# Mutating a minibinder against a bacterial four helix bundle protein

Target, a bacterial four helix bundle protein: MGNYLSFEETPVWKKAHALILDIYKFTSKFPKEEQFALTSQLRRAAVSIEANIAESFGRFHFPDRLNFFYHARGSLEETKSHLLLSKDLGYLNQEDFGRLRSSAEQIGMDLNRVIATTRSKKDEQ

Starting binder: DLERKIEIAKQIARDYAENGRSEDQLIVDVELFVGSSDTSDEELEEVLAAGLAALRRLKRARR

A model of the two together, with the target as the first chain:
């Protein structure tokens, strides 16, 4: 265990990071005409998930932290939408889409737990 | 892996005792560091109890 606590030690950040790495791997095989369209948009949405989680560590007021968690959840839903489009366009097969979707769903469960707790403690203040 | 999760909570408690942060902030951060789909509600409750006990003890020891 390290001597300090950082965002990269959290399960939700680790799951988001792993999903992002997979998305970069799969989108590298998308048609080149998507480079500045779907590929770019999917990567940007996915990266935003972990970026917002990490940014919450710079915030100590519950409303500020909650906003970054909400933004992470929003980016997660955008990522799911792009993944579904990628499957329907034939860029991802059903097996790979299913695995990526499952990873995204687990991130959402972790985010919802921390959002609920953070909102509960904000409301008690 | 309960012992590891408890040690994480105690580490947060030590940091928070030094910085004067609240029990509510500890609860939120303990969940962020140990609360995942792999952690049962019962485990999380035990981990939180250990962290809160550590924080309260450390705050009483400060002047």

All structures and outcomes here are computed predictions, untested by experiment.

## p.Asp24Ala, p.Phe33Leu, p.Ser36Asn

Problem: In binder helix 2, Asp24 salt-bridges target Lys121 and Phe33 touches target Leu5 and Phe57; loop Ser36 meets target Pro11. Do these mutations improve or worsen predicted binding?

Solution: Neither; they look neutral. Ala24 loses the bridge, Leu33 loses Phe57 and Asn36 keeps Pro11, suggesting the lost contacts are dispensable.

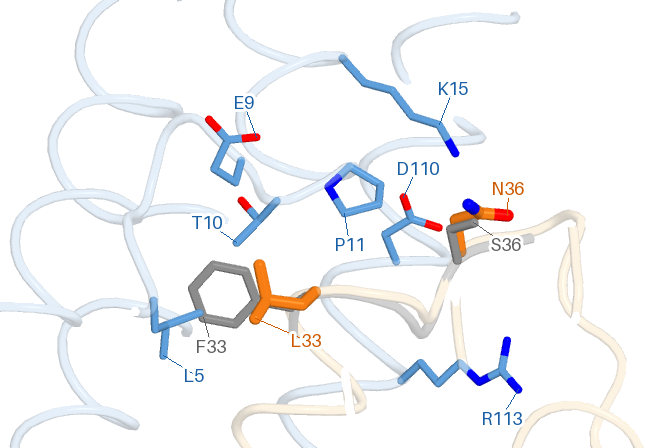
p.Phe33Leu and p.Ser36Asn (old gray, new orange) near target Leu5 and Pro11 (blue). These views use one predicted model apiece and draw its polar contacts as dashes; a bond that most other predictions lack is treated as absent in the text.

## p.Asp24Arg, p.Ile27Leu, p.Glu31Asp, p.Leu32Ile

Problem: Along helix 2, Asp24 and Ile27 contact target Lys121, Glu31 pairs with target Arg113, and Leu32 meets target Phe57 and Phe69. Would these changes be expected to mature affinity?

Solution: No, predicted affinity erodes, with no reliable placement. Charge reversal beside Lys121 or altered branching at 32 may contribute.

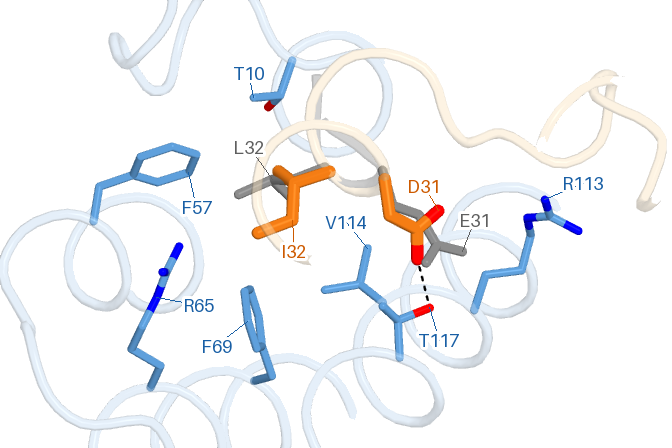
p.Leu32Ile and p.Glu31Asp near target Phe57, Phe69 and Arg113.

## p.Ile12Phe, p.Val28Thr

Problem: Ile12 in helix 1 touches target Leu5; Val28 in helix 2 rests against target Phe62 and Thr118. Is this candidate predicted to bind better?

Solution: No, worse, and its docking is uncertain. Threonine may bury a hydroxyl unfavorably, or phenylalanine may crowd Leu5.

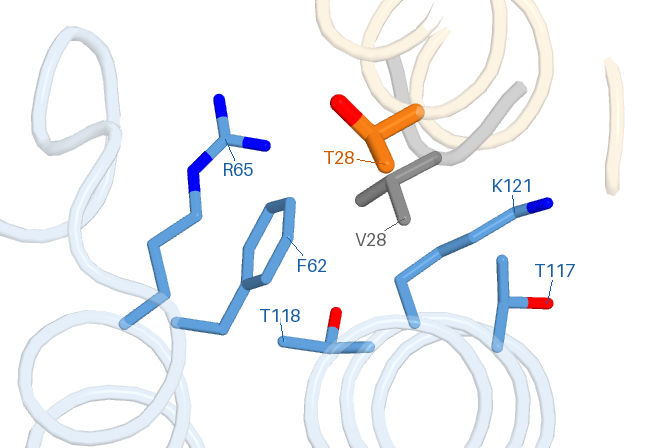
p.Val28Thr near target Phe62 and Thr118.

## p.Arg4Glu, p.Gln11Asp, p.Glu31Tyr, p.Ser36Pro

Problem: Helix 1's Arg4 and Gln11 make little or no contact; Glu31 and the Ser36 backbone engage target Arg113. Does predicted binding improve or worsen?

Solution: It worsens, leaving the geometry unresolved. Proline could distort the loop, or tyrosine could be too bulky.

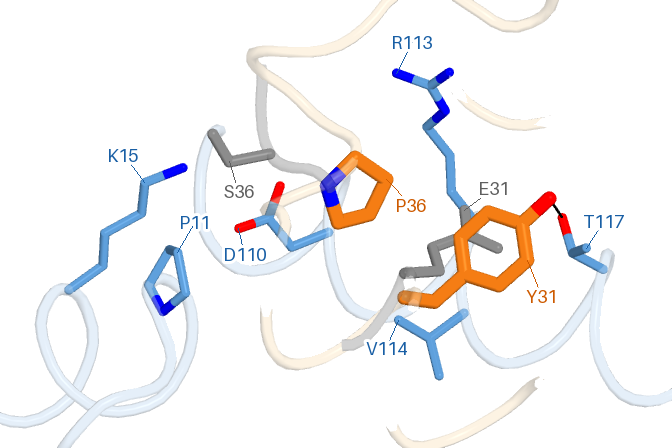
p.Ser36Pro and p.Glu31Tyr near target Pro11 and Arg113.

## p.Ile8Tyr, p.Arg21Tyr, p.Glu31Thr

Problem: Helix 1's Ile8 lacks steady contacts, loop Arg21 touches target Phe60, and Glu31 bridges to target Arg113. Does modelled affinity mature?

Solution: No, it stays about flat. Thr31 lies against target Arg113 and Val114 without the salt bridge, which therefore seems optional. Both tyrosines merely graze the target.

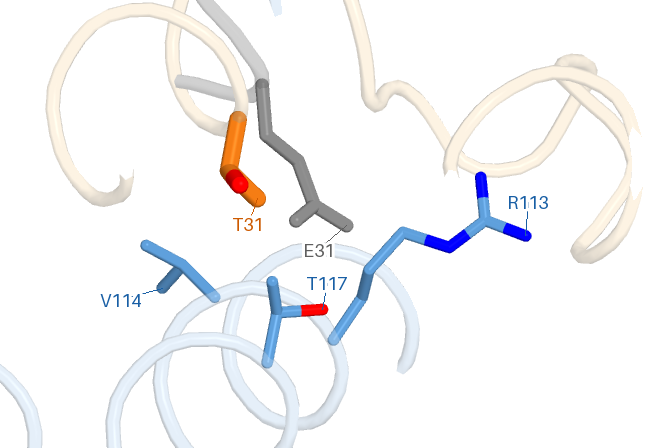
p.Glu31Thr near target Arg113, Val114 and Thr117.

## p.Gln11Val, p.Val28Glu, p.Asp29Glu, p.Leu32Asp

Problem: Binder Gln11 grazes the target's N-terminus, Val28 and Leu32 contact target phenylalanines, and Asp29 pairs with target Arg65. Is this a better predicted binder?

Solution: No, far worse, with no dependable pose. Carboxylates at 28 and 32 probably resist burial against aromatic rings.

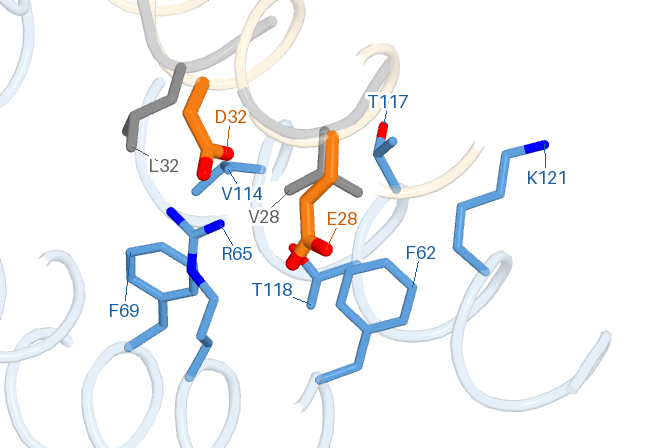
p.Leu32Asp and p.Val28Glu, overlaid on the incumbent's pose, near target Phe62 and Phe69.

## p.Ile8Ala, p.Ile12Leu, p.Arg21Gln, p.Val28Ile

Problem: Binder Ile8 has no steady partner; Ile12, Arg21 and Val28 touch target Leu5, Phe60 and Phe62 respectively. Do these mutations help or hurt predicted binding?

Solution: They hurt it. The binder cannot be placed confidently, so contacts offer no explanation.

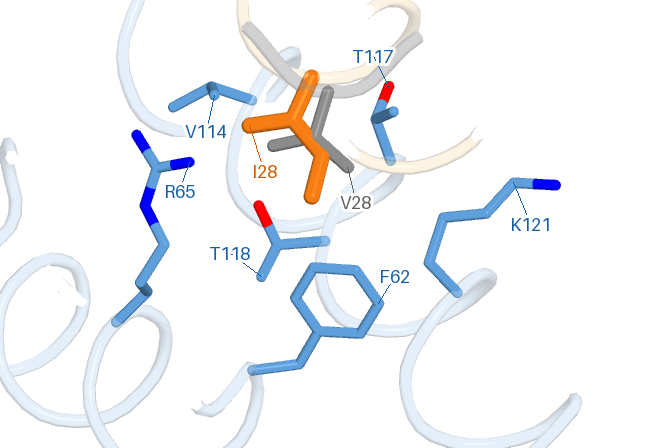
p.Val28Ile near target Phe62 and Thr118.

## p.Ile12Leu, p.Glu31Ala, p.Gly35Val

Problem: Binder Ile12 touches target Leu5, and Glu31 pairs with target Arg113, which loop Gly35 brushes. Is affinity expected to mature?

Solution: Yes, predicted affinity matures, and this becomes the incumbent. Val35 covers target Asp110, Arg113 and Val114, Ala31 meets target Val114 and Thr117, and Leu12 loses steady contact. Alanine may make room for valine's nonpolar packing.

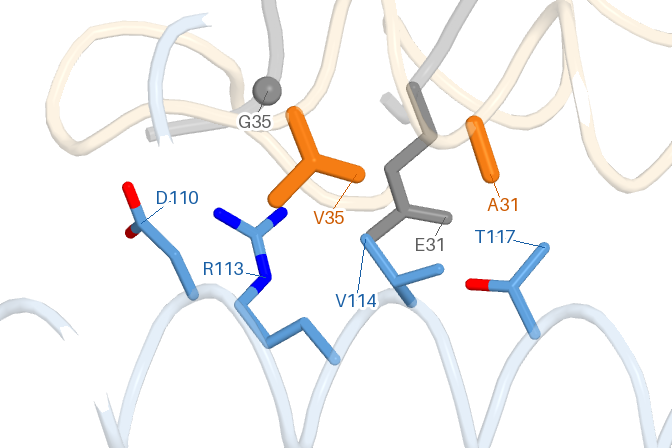
p.Glu31Ala and p.Gly35Val near target Asp110, Arg113 and Val114.

## p.Ala31Gln, p.Val35Ile, p.Leu44Asn

Problem: Binder Ala31 and Val35 share target Val114; Leu44 in helix 3 touches target Thr117. Is this candidate predicted to beat the incumbent?

Solution: No, it is far worse. Gln31 and Ile35 both lose Val114, and Asn44 leaves Thr117. Larger or more polar replacements probably spoil a close fit.

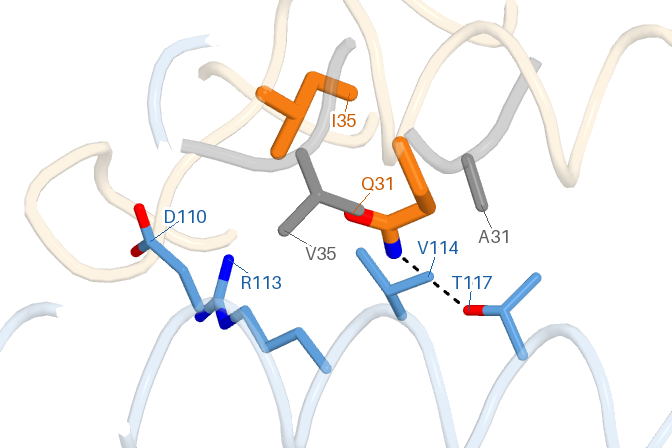
p.Val35Ile and p.Ala31Gln near target Arg113 and Val114.

## p.Asp15Pro, p.Asn19Arg, p.Leu44Phe

Problem: Helix 1's Asp15 and Asn19 lack steady contacts; Leu44 rests on target Thr117. Does modelled binding improve or worsen?

Solution: It worsens. Phe44 keeps Thr117, but binder Ala31 loses it and Val35 loses target Asp110. Proline, lacking an amide hydrogen, may also destabilize helix 1.

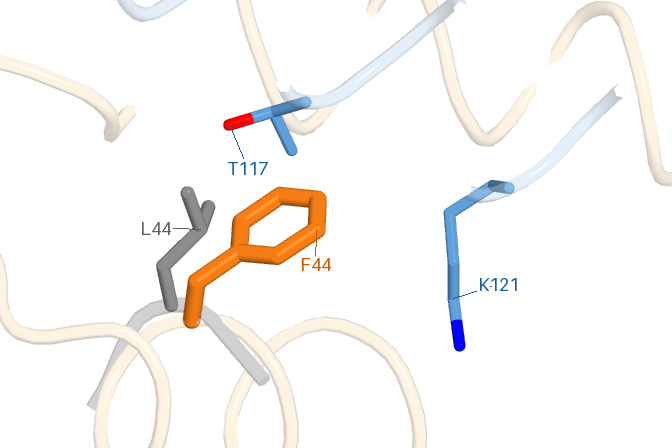
p.Leu44Phe near target Thr117 and Lys121.

## p.Asn19Tyr, p.Ile27Tyr, p.Val28Trp, p.Ser37Asp

Problem: Binder Asn19 lacks a partner, Ile27 touches target Lys121, Val28 meets target Phe69, and loop Ser37 grazes target Lys15. Would these changes mature predicted affinity?

Solution: No, they erode it, although Tyr27 keeps Lys121 and Asp37 bridges to Lys15. Trp28 reaches target Leu66 and Val114 while binder Leu32 loses Val114, suggesting tryptophan displaces its neighbor.

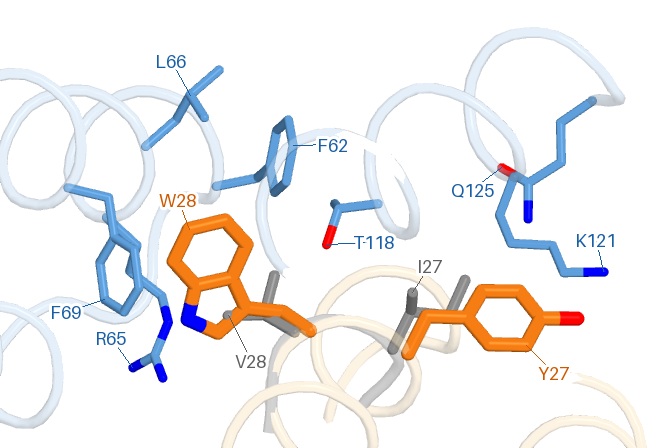
p.Val28Trp and p.Ile27Tyr near target Leu66, Phe69 and Lys121.

## p.Arg14Phe, p.Phe33Val

Problem: Helix 1's Arg14 makes no steady contact; Phe33 touches target Leu5, Ser6, Thr10 and Phe57. Is better binding predicted?

Solution: No, worse. Val33 retains only Leu5, and Phe14 finds no partner. Valine may be too short where leucine was tolerated.

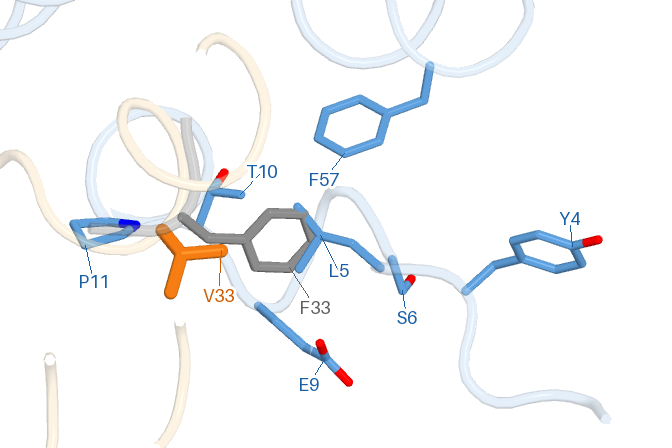
p.Phe33Val near target Leu5, Thr10 and Phe57.

## p.Gln25Asp, p.Val28Glu, p.Phe33Ser, p.Glu45Asp

Problem: Helix 2's Gln25 brushes target Arg65, Val28 and Phe33 meet target phenylalanines, and helix 3's Glu45 pairs with target Lys121. Does predicted binding strengthen or weaken?

Solution: It weakens greatly, and no trustworthy arrangement emerges. Losing hydrophobic side chains at 28 and 33 is a likely cause.

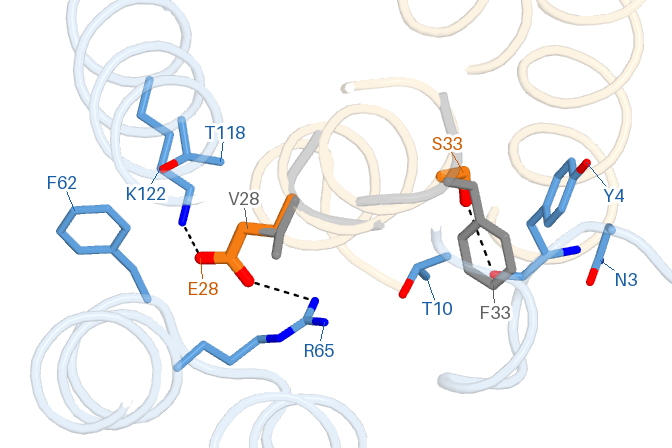
p.Val28Glu and p.Phe33Ser near target Thr10, Phe62 and Arg65.

## p.Glu45Asp, p.Ala49Asp, p.Gly51Ala, p.Leu58Ala

Problem: Among these helix 3 residues, only Glu45 steadily contacts the target, at Lys121. Should we expect affinity maturation?

Solution: Yes, predicted affinity rises greatly, giving a new incumbent. Asp45 and Asp49 both salt-bridge Lys121 despite nearby target Glu124, and binder Asp24 pairs with target Lys122. Charge matching plausibly helps; Ala51, off the interface like Ala58, may stabilize the helix.

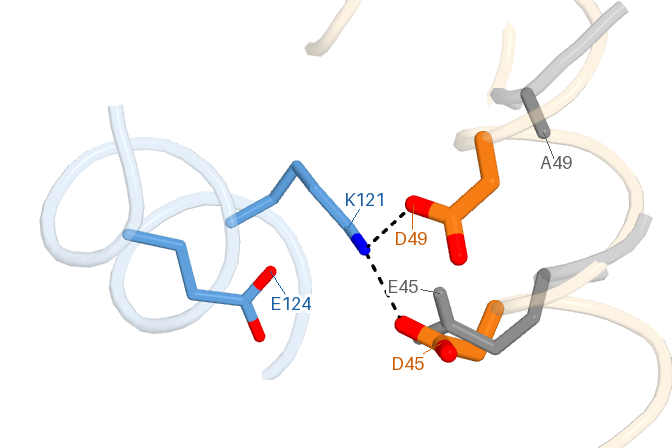
p.Glu45Asp and p.Ala49Asp near target Lys121 and Glu124.

## p.Val34Ala, p.Leu48Met

Problem: Helix 2's Val34 lacks steady contacts; helix 3's Leu48 lies against target Lys121. Is this the better predicted binder?

Solution: Yes, and both mutations carry forward. Met48 keeps Lys121, and Ala34 remains unengaged. Binder Glu23 hydrogen-bonds to target Gln125 and Ala31 regains target Val114, though Asp45 loses its bridge. Flexible methionine may ease the fit.

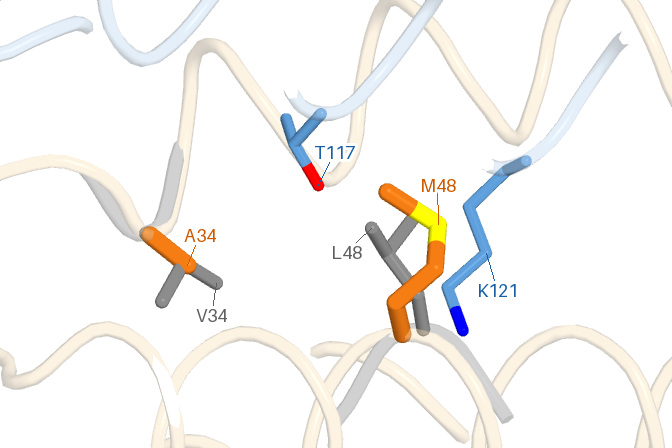
p.Leu48Met and p.Val34Ala with target Thr117 and Lys121.

## p.Tyr16Trp, p.Glu23Ala, p.Ala31Met, p.Val35Ile

Problem: Helix 1's Tyr16 grazes target Leu5, Glu23 bonds to target Gln125, and Ala31 and Val35 share target Val114. Does computed binding improve or worsen?

Solution: It worsens sharply, without a credible docking. Enlarging 31 and 35 together again suggests crowding, though neither change is isolated.

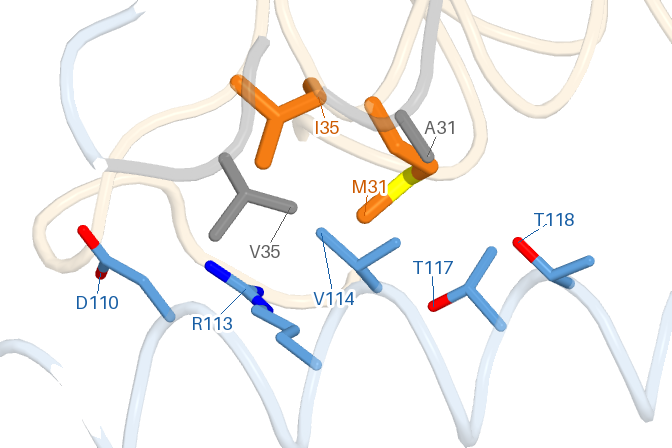
p.Val35Ile and p.Ala31Met near target Arg113 and Val114.

## p.Gln25Leu, p.Ser37Asp, p.Leu44Tyr, p.Asp45Ser

Problem: Binder Gln25, Ser37 and Asp45 skim target Phe60, Lys15 and Lys121 respectively; Leu44 touches target Thr117. Does predicted affinity mature?

Solution: No, it erodes steeply. Leu25 meets Phe60, Asp37 bridges to Lys15 and Tyr44 hydrogen-bonds to Thr117, but Ser45 disengages and contacts with target Tyr4 and Gln125 are lost. Bulky Tyr44 may shift the binder.

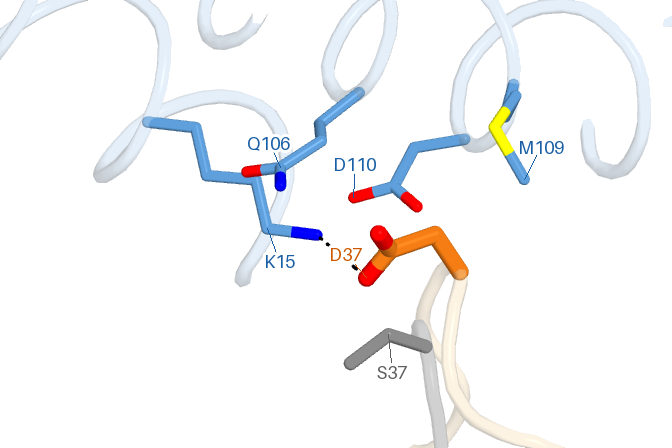
p.Ser37Asp near target Lys15 and Asp110.

## p.Gln25Tyr, p.Ser37Asp, p.Val47Ile, p.Arg63Gln

Problem: Binder Gln25 grazes target Phe60 and Arg65, and Ser37 target Lys15; helix 3's Val47 and terminal Arg63 lack steady contacts. Is this candidate predicted to bind better?

Solution: Yes, and it becomes the incumbent. Tyr25 lies against Phe60 and Arg65 and hydrogen-bonds to target Phe57's backbone. Asp37 bridges to Lys15, and helix 1 gains hydrogen bonds to the target's N-terminus. Since Asp37 also appears in losing candidates and Ile47 and Gln63 stay unengaged, Tyr25 is a plausible but unproven contributor.

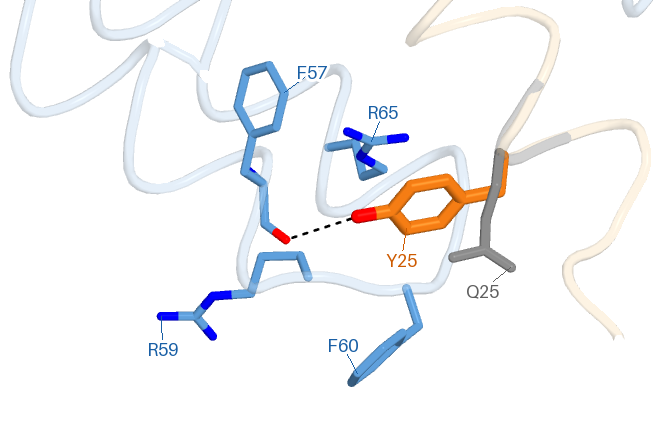
p.Gln25Tyr near target Phe57, Phe60 and Arg65.

## What this target wants

The last candidate is the overall best, predicted to bind far better than the start: DLERKIEIAKQLARDYAENGRSEDYLIVDVALFAVSDDTSDEELDEIMDAALAALRRAKRARQ

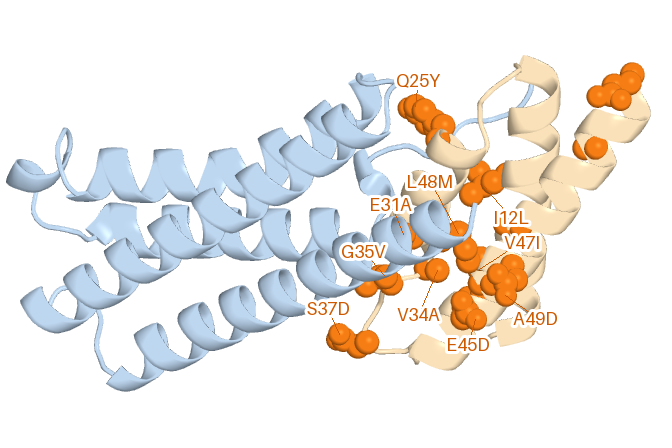
The final complex, with the target pale blue, the binder pale orange and mutated side chains as orange spheres.

The predictions favor a hydrophobic face on binder helix 2: Val28 and Leu32 against target Phe57, Phe62 and Phe69, and phenylalanine or perhaps leucine at 33 against target Leu5. Compact Ala31 and Val35 suit target Val114, while Tyr25 offers both a ring and a hydroxyl beside target Phe60.

Around this core they favor acids, with binder aspartates 24, 29, 37 and 41 facing target Lys122, Arg65, Lys15 and Arg113 respectively, and 45 and 49 facing target Lys121.

They disfavor polar or larger residues at 28, charge at 32, short side chains at 33, joint enlargement of 31 and 35, replacing Leu44, and proline at 15 or 36. Every candidate combines mutations, so each preference remains an inference.